# Mutating a nanobody against a helical face of FlgN

The surface this nanobody covered was made of two helical stretches and a short loop on the flagellar biosynthesis protein FlgN from Pontibacillus. It offered aromatic rings, a patch of small side chains and several acidic groups. All structures and effects on binding described here came from a prediction model, with no laboratory measurement behind them.

Target sequence: MSVQPILEVMKKHYALHESLLNLSRKKTEALKPDDIDTLQALLVEERKHIQGINGIENKRGQLVEEWFRIYSPQTSEKTISNMLSVLPEDSEKFELAGLFESFVTVLAQLKEQEQLNTELTKQSLQFVDLTLNMIQPQAKDMNYGNPKGQQAKSESNRSMFDSKA

Starting nanobody: QVQLQESGGGLVQAGGSLRLSCAAAGRTSSIFAIGWFRQAPGKEREFVGTMLRISGTTYYADSVKGRFIISRDNAKNTVYLQMNSLKPEDTAVYYCAAYGPSGTTGVLEKYWGQGTQVTVSS

Modelled complex:
């Protein structure tokens, strides 16, 4: 099996992550003015992208494992990086190496953008809490509104939104 | 979207050296890699070597390893192919190629220059 099927899957993989990075940047802009309607729409699109990425990752993994089984069965860790190290120097390696390097860069940019989004979300939640305390002081006294035992829950929920990184 | 222009080809004696240049214009910041290919008369175009844009990592065909060196000048958007210890077998039209986005979302393409002739006499 040539690397061409793997290259085609990697093109789709790259395209989905590049689109996800664009969505992440749009989330940043929606978080600044607390535009909840736009943010909700972006989160729906984000989930669709993540589902597509999971399917593509599964297909890529199967193709890469099959490639190693046939052409380099001694290699224990079956990764694109290790594939690049054993591929003959040719046009397909030229394309795959360039695409993989750019893909890793998009992943780093996405991680950085999502860290910013997480910080903006924390600031927005702090603002909501301060607003509730000024408008309804007695809400502070409710046990459910008691944030001591539930603060970790709020941050844990945010971490679940970013768990796939 | 990306335009490539090779220069520096010519006639050289076996054992000699020659440096090819590939000037890139257009949307060069989106290119993943720039590489060199060659086509001898009656043969298919073959890979010579490449440099990745971000890391600068280079890969070479076995036939040129140790003799050819790819370098770049980012200020001039130019990639070079230094060809040393040239052999008559290196006689070919040399093409610069770039790989990256086409300008259409999700579409990747290779871009080619016009080629420059290298002739190595015995």
């Amino acid at each position: 099996m040539s690397v061409q099927p793997i290259l085609e899957v990697m093109k789709k993989h790259y395209a989905l992550h590049e689109s996800l990075l664009n969505l992440s940047r749009k989330k940043t802009e929606a978080l600044k003015p607390d535009d909840i309607d736009t943010l909700q729409a972006l989160l729906v699109e984000e989930r669709k992208h993540i589902q597509g990425i999971n399917g593509i990752e599964n297909k890529r993994g199967q193709l890469v494992e099959e490639w190693f089984r046939i052409y380099s069965p001694q290699t224990s860790e079956k990764t694109i990086s290790n594939m690049l190290s054993v591929l003959p120097e040719d046009s397909e390696k030229f394309e795959l190496a360039g695409l993989f390097e750019s893909f890793v860069t998009v992943l780093a940019q996405l991680k950085e953008q999502e860290q910013l989004n997480t910080e903006l979300t924390k600031q927005s939640l702090q603002f909501v809490d301060l607003t509730l305390n000024m408008i309804q002081p007695q809400a502070k006294d409710m046990n459910y509104g008691n944030p001591k035992g539930q603060q970790a829950k709020s941050e844990s929920n945010r971490s679940m939104f970013d768990s796939k990184a | 979207q990306v335009q490539l222009q090779e220069s520096g080809g010519g006639l050289v004696q076996a054992g000699g050296s020659l440096r090819l240049s590939c000037a890139a214009a257009g949307r060069t910041s989106s290119i993943f890699a720039i590489g060199w290919f060659r086509q001898a008369p009656g043969k298919e175009r073959e890979f010579v070597g490449t440099m990745l844009r971000i890391s600068g990592t280079t890969y070479y065909a076995d036939s040129v390893k140790g003799r050819f060196i790819i370098s770049r000048d980012n200020a001039k958007n130019t990639v070079y192919l230094q060809m040393n210890s040239l052999k008559p077998e290196d006689t070919a039209v040399y093409y610069c190629a770039a790989y990256g986005p086409s300008g259409t979302t999700g579409v990747l393409e290779k871009y080619w220059g016009q080629g420059t002739q290298v002739t190595v006499s015995s």

Numbering is sequential along each chain, with no antibody scheme applied. Each variant was made from, and compared with, the best design so far, called the parent.

## 1. Thr50→Asp, Leu52→Phe and Arg53→His

The binder with Thr50→Asp, Leu52→Phe and Arg53→His was predicted to underperform the parent badly. In CDR2, Thr50 had rested against target Phe94, Leu52 had covered target Ala97 and Glu101, and Arg53 had grazed that glutamate. The variant could not be placed reliably. A charge beside the aromatic ring or extra bulk at position 52 may have hurt, but neither was isolated.

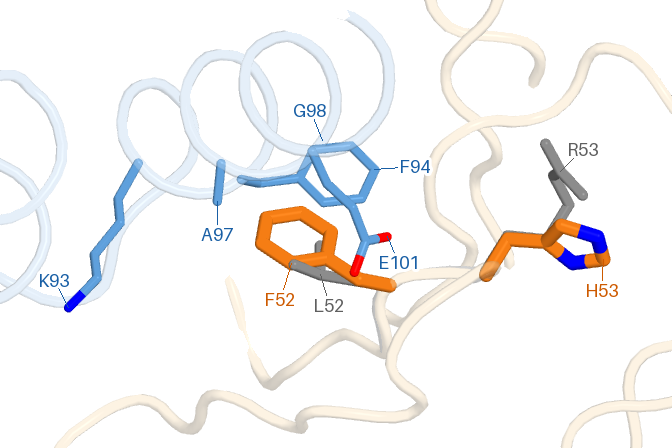
Leu52→Phe and Arg53→His overlaid on the parent's pose near target Phe94, Ala97 and Glu101, with old side chains gray, new ones orange and target residues blue. Dashes in these pictures mark polar contacts in a single prediction; only those that persist from model to model count as bonds in the text.

## 2. Lys110→Phe

For Lys110→Phe, the model expected binding to fall sharply. This CDR3 lysine had formed a salt bridge with target Glu95, hydrogen-bonded to target Ser91 and lain against target Phe94. Phenylalanine can supply neither polar interaction, which probably explains why no convincing complex emerged.

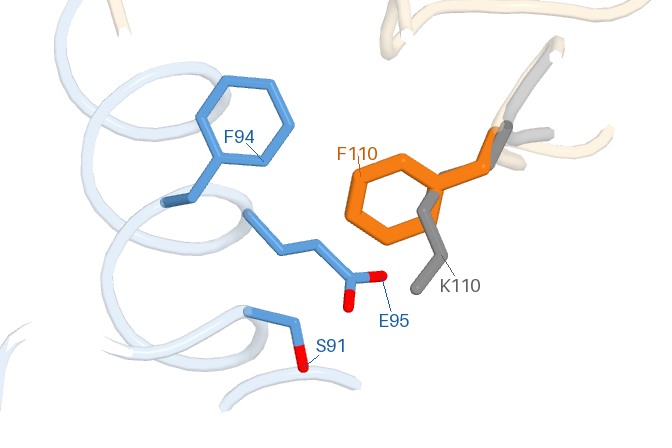
Lys110→Phe beside target Ser91, Phe94 and Glu95.

## 3. Tyr99→Phe

Tyr99→Phe in CDR3 was expected to raise affinity, and this variant became the parent. The ring kept its contacts with target Phe94 and Glu95 and added target Lys11 and Leu99. Removing the hydroxyl, which is costly to bury without a partner, may have let it settle closer.

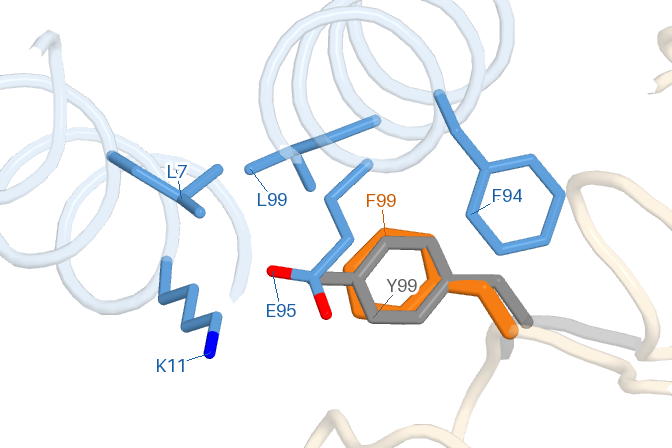
Tyr99→Phe among target Lys11, Phe94, Glu95 and Leu99.

## 4. Thr50→Val

With Thr50→Val engineered in, the nanobody was predicted to be a much looser partner. Threonine had touched target Phe94, while the valine variant had no dependable pose. The two side chains are nearly the same size, so the hydroxyl probably mattered, although the contacts did not show how.

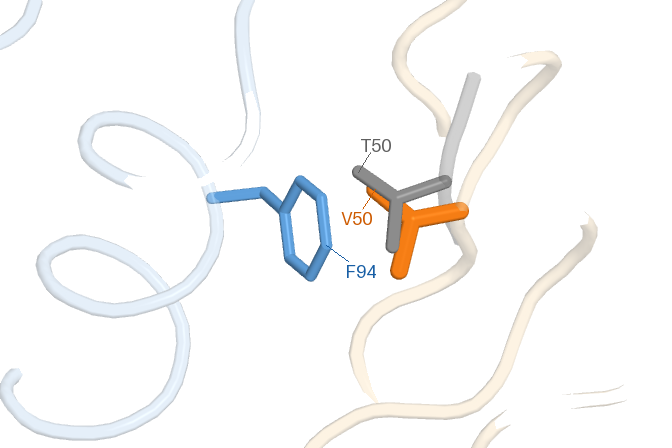
Thr50→Val next to target Phe94.

## 5. Ala33→Asn

Introduced into the parent, Ala33→Asn produced a large loss in computed binding. The CDR1 alanine had sat against target Phe94, whereas asparagine only brushed target Gly98 and Glu101. The nanobody shifted: its Pro101 reached target Tyr14, but its Phe32 lost target Tyr14, Gly98 and Leu99. The larger residue apparently did not fit this loop as it stood.

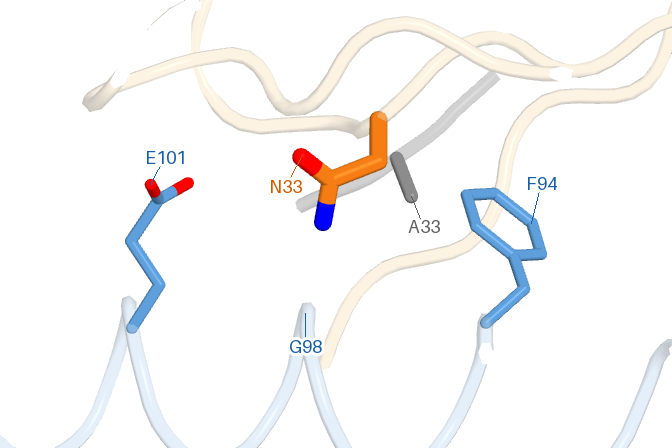
Ala33→Asn with target Phe94, Gly98 and Glu101.

## 6. Ser55→Arg, Tyr59→Val and Phe99→His

The predicted outcome for Ser55→Arg, Tyr59→Val and Phe99→His was a heavy loss against the parent. In CDR2, Ser55 had hydrogen-bonded to target Glu101, and Tyr59 had lain across target Glu89, Lys93 and Ala97. Histidine also made the CDR3 ring beside target Leu99 more polar. No trustworthy pose resulted, and the blame could not be divided.

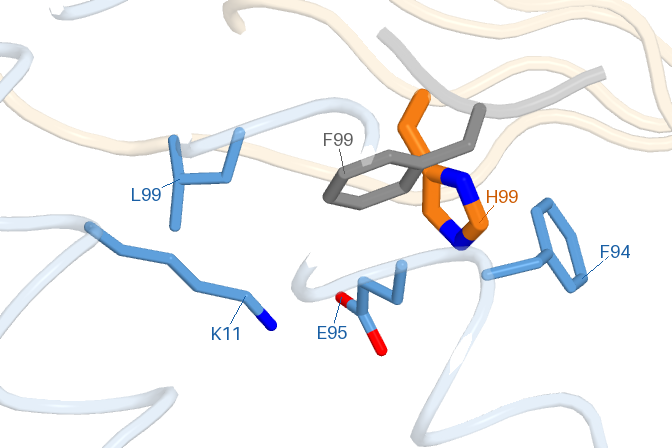
Phe99→His near target Lys11, Phe94, Glu95 and Leu99.

## 7. Phe32→Thr, Ala33→Asn and Pro101→Ser

The binder with Phe32→Thr, Ala33→Asn and Pro101→Ser was predicted to outbind the parent, and all three mutations were carried forward. Binder Thr32 gave up the ring's contacts with target Tyr14 and Leu99 but hydrogen-bonded to target Ser102 and the backbone of target Gly98. Binder Asn33 now bonded to the backbone of target Phe94, while Ser101 in CDR3 only skimmed target Tyr14 and Glu18.

Ala33→Asn had failed alone, so context mattered. A smaller neighbour plausibly gave it room to reach the main chain around the target's glycine.

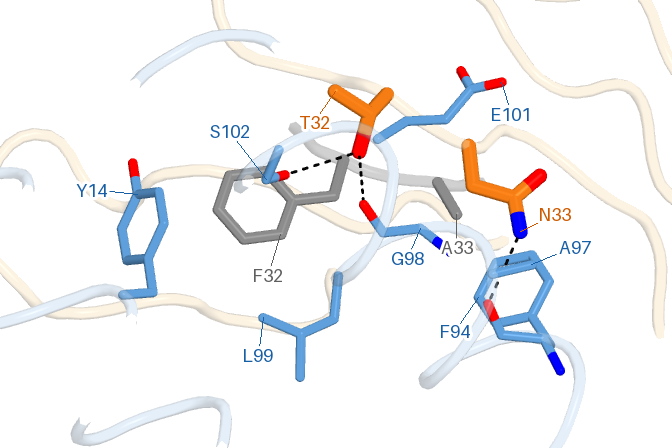
Phe32→Thr and Ala33→Asn facing target Tyr14, Phe94, Gly98 and Ser102.

## 8. Thr105→Pro

For Thr105→Pro in the binder, the model expected binding to drop steeply. This CDR3 threonine had touched target Glu18 and Ser19 and hydrogen-bonded to target Asn22. Proline kept only a faint contact with the glutamate. The missing hydroxyl and a more constrained backbone could both have contributed.

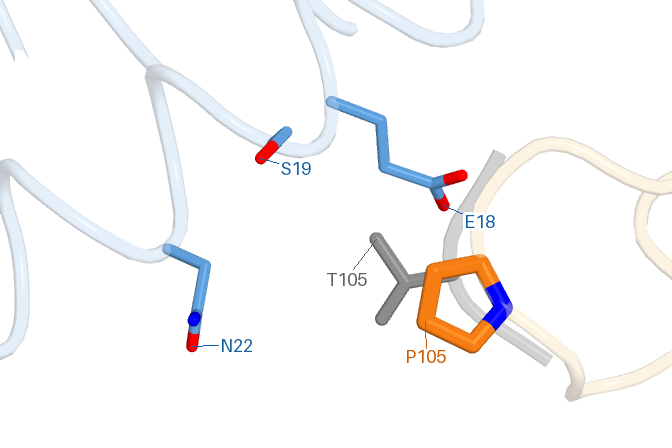
Binder Thr105→Pro beside target Glu18, Ser19 and Asn22.

## 9. Asn33→Gln

Asn33→Gln was expected to lower affinity greatly. Asparagine had nestled against target Phe94 and Gly98, bonding to the former's backbone, but the glutamine variant could not be positioned with confidence. Its extra methylene probably carried the same amide too far.

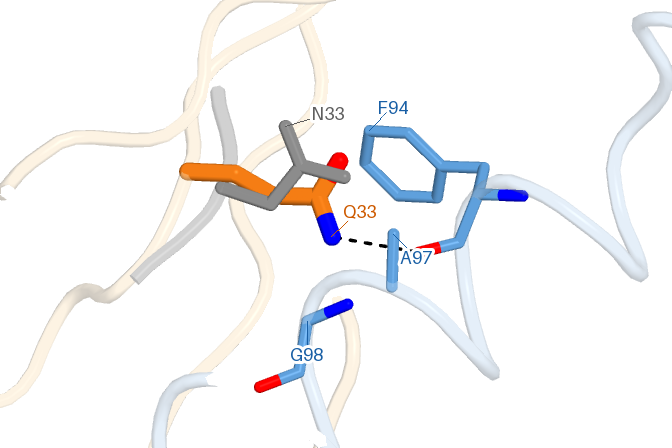
Asn33→Gln near target Phe94, Ala97 and Gly98.

## 10. Tyr59→Arg

With Tyr59→Arg built in, the nanobody was modelled as a tighter partner and became the parent. Tyrosine had contacted target Glu89 and Lys93. Arginine stayed against the glutamate, though close to the lysine's like charge. Binder Phe37 gained target Asp90, binder Phe47 lost target Asp90 and Phe94, and binder Phe99 also lost target Phe94. A positive charge may suit this acidic loop, but the mixed contacts did not clearly explain the gain.

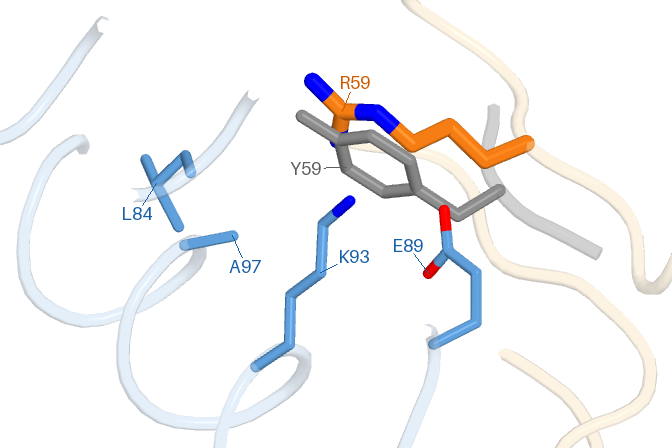
Tyr59→Arg with target Glu89, Lys93 and Ala97.

## 11. Ile54→Val, Ala97→Pro and Ala98→Ser

Introduced together into the parent, Ile54→Val, Ala97→Pro and Ala98→Ser produced a large predicted loss. Ile54 in CDR2 had held target Glu101 through close contact and a backbone hydrogen bond. Binder Ala97 had met target Phe94, which binder Ala98 scarcely reached. No reliable pose remained. Proline may have distorted the base of CDR3, but it was not tried alone.

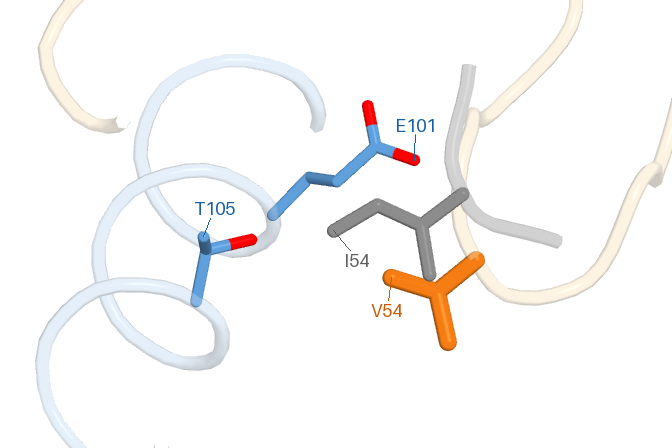
Ile54→Val beside target Glu101 and Thr105.

## 12. Leu108→His

Against the parent, the computed outcome for Leu108→His was a large loss. The CDR3 leucine had leaned on target Tyr14. Histidine kept that contact, reached target Leu99 and hydrogen-bonded to target Ser102. Binder Phe99 and Lys110 also gained contacts, while binder Thr32 lost target Glu101. These changes did not explain the result, though burying a polar ring may have cost more than the new bond repaid.

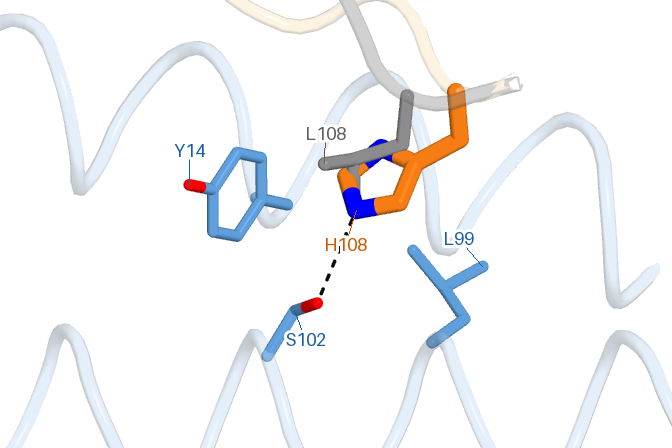
Leu108→His among target Tyr14, Leu99 and Ser102.

## 13. Leu108→Thr

The binder with Leu108→Thr was predicted to fall far short of the parent. The model found no settled pose for it. Being shorter and more polar, threonine probably could not replace leucine's hydrophobic contact with target Tyr14.

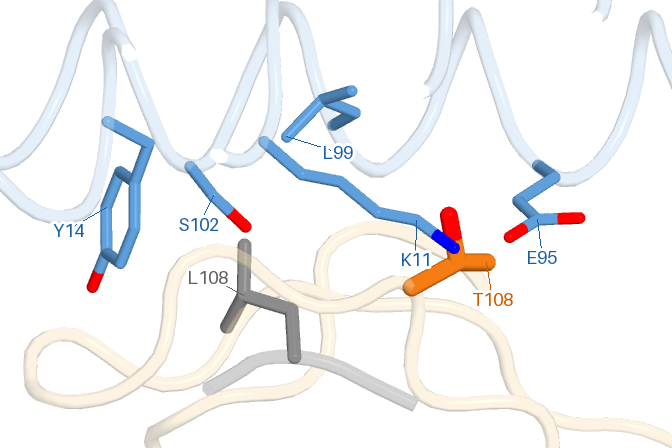
Leu108→Thr overlaid on the parent's pose near target Lys11, Tyr14 and Leu99.

## 14. Phe99→Ile, Leu108→Arg and Lys110→Asn

For Phe99→Ile, Leu108→Arg and Lys110→Asn, the model expected binding to fall a long way. In CDR3, Ile99 traded target Leu99 for Phe94, Arg108 made the same contacts histidine had, and Asn110 touched target Glu95 without a salt bridge. Binder Arg53 and Ser55 also lost their hydrogen bonds to target Glu101, suggesting that the combined disturbance spread to CDR2.

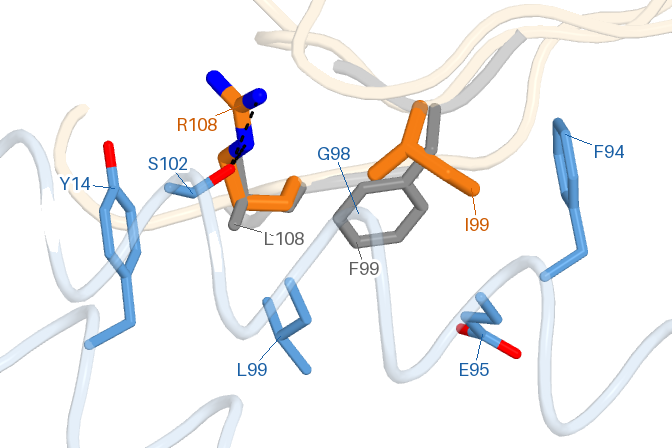
Phe99→Ile and Leu108→Arg with target Tyr14, Phe94, Glu95 and Ser102.

## 15. Ser55→Ala

Ser55→Ala was expected to leave affinity about intact, and the parent was kept. Alanine lost the side-chain hydrogen bond to target Glu101 but retained the backbone one, so the hydroxyl appeared dispensable.

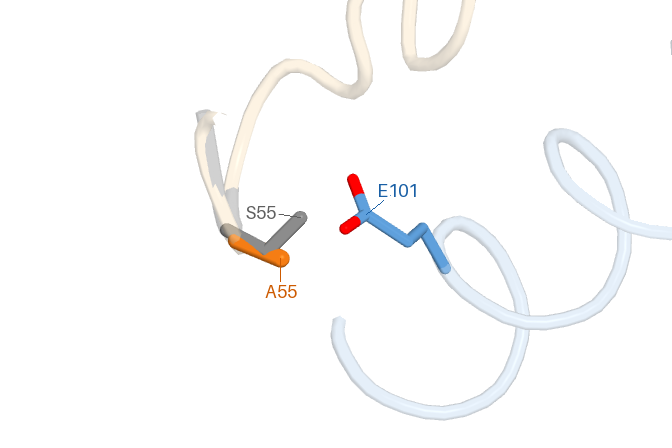
Ser55→Ala next to target Glu101.

## 16. Thr32→Phe

With Thr32→Phe restoring the starting residue, the nanobody was predicted to be a far looser partner. Phenylalanine could not make threonine's hydrogen bonds to target Gly98 and Ser102, and no credible pose was found. Together with variant 5, this suggested that binder Asn33 was poorly compatible with a ring next door.

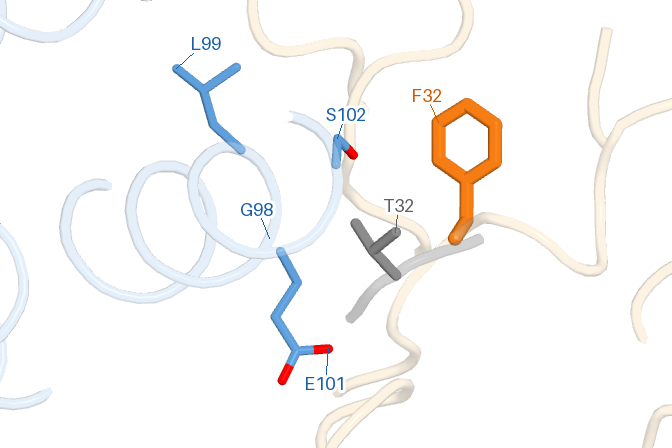
Thr32→Phe overlaid on the parent's pose near target Gly98, Glu101 and Ser102.

## 17. Arg59→Trp

Introduced into the parent, Arg59→Trp produced a large loss in modelled binding. Tryptophan kept target Glu89 and spread over target Lys93 and Ala97. Elsewhere, target Asp90 passed from binder Phe37 to Phe47, binder Thr105 bonded to target Asn22, and binder Leu108 reached target Leu99. The added contacts did not account for the loss, which may instead reflect the missing positive charge.

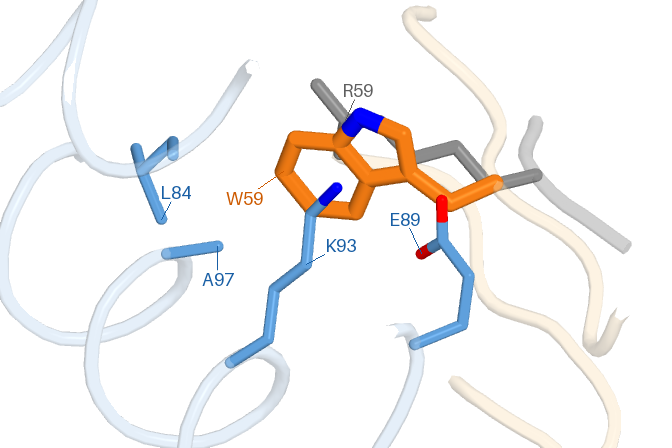
Arg59→Trp beside target Glu89, Lys93 and Ala97.

## The best design and what the target favored

Variant 10 was the best overall, with far better predicted binding than the start. It carried Phe32→Thr, Ala33→Asn, Tyr59→Arg, Tyr99→Phe and Pro101→Ser.

Final sequence: QVQLQESGGGLVQAGGSLRLSCAAAGRTSSITNIGWFRQAPGKEREFVGTMLRISGTTRYADSVKGRFIISRDNAKNTVYLQMNSLKPEDTAVYYCAAFGSSGTTGVLEKYWGQGTQVTVSS

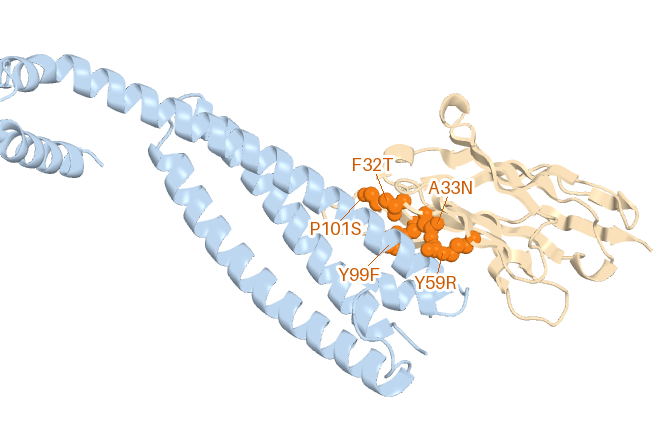
The final complex, with the target pale blue, the binder pale orange and side chains that differ from the start as orange spheres.

The predictions favored a binder that surrounded target Phe94, using Asn33, framework Phe37, Thr50, Ala97 and Lys110, and that satisfied the nearby glutamates. Binder Lys110 paired with target Glu95, the backbone of binder residues 53 to 55 held target Glu101, and binder Thr105 and Gly106 met target Glu18. Beside target Glu89, arginine at binder position 59 did better than tyrosine or tryptophan.

In CDR1, the model preferred the compact polar pair Thr32 and Asn33, able to bond to the target's helix backbone. In CDR3, it preferred hydrophobic Phe99 and Leu108 against target Leu99 and Tyr14. The binder changes it argued against were a ring at 32 beside Asn33, a longer amide at 33, valine at 50, proline at 105, polar residues at 108 and loss of the lysine at 110.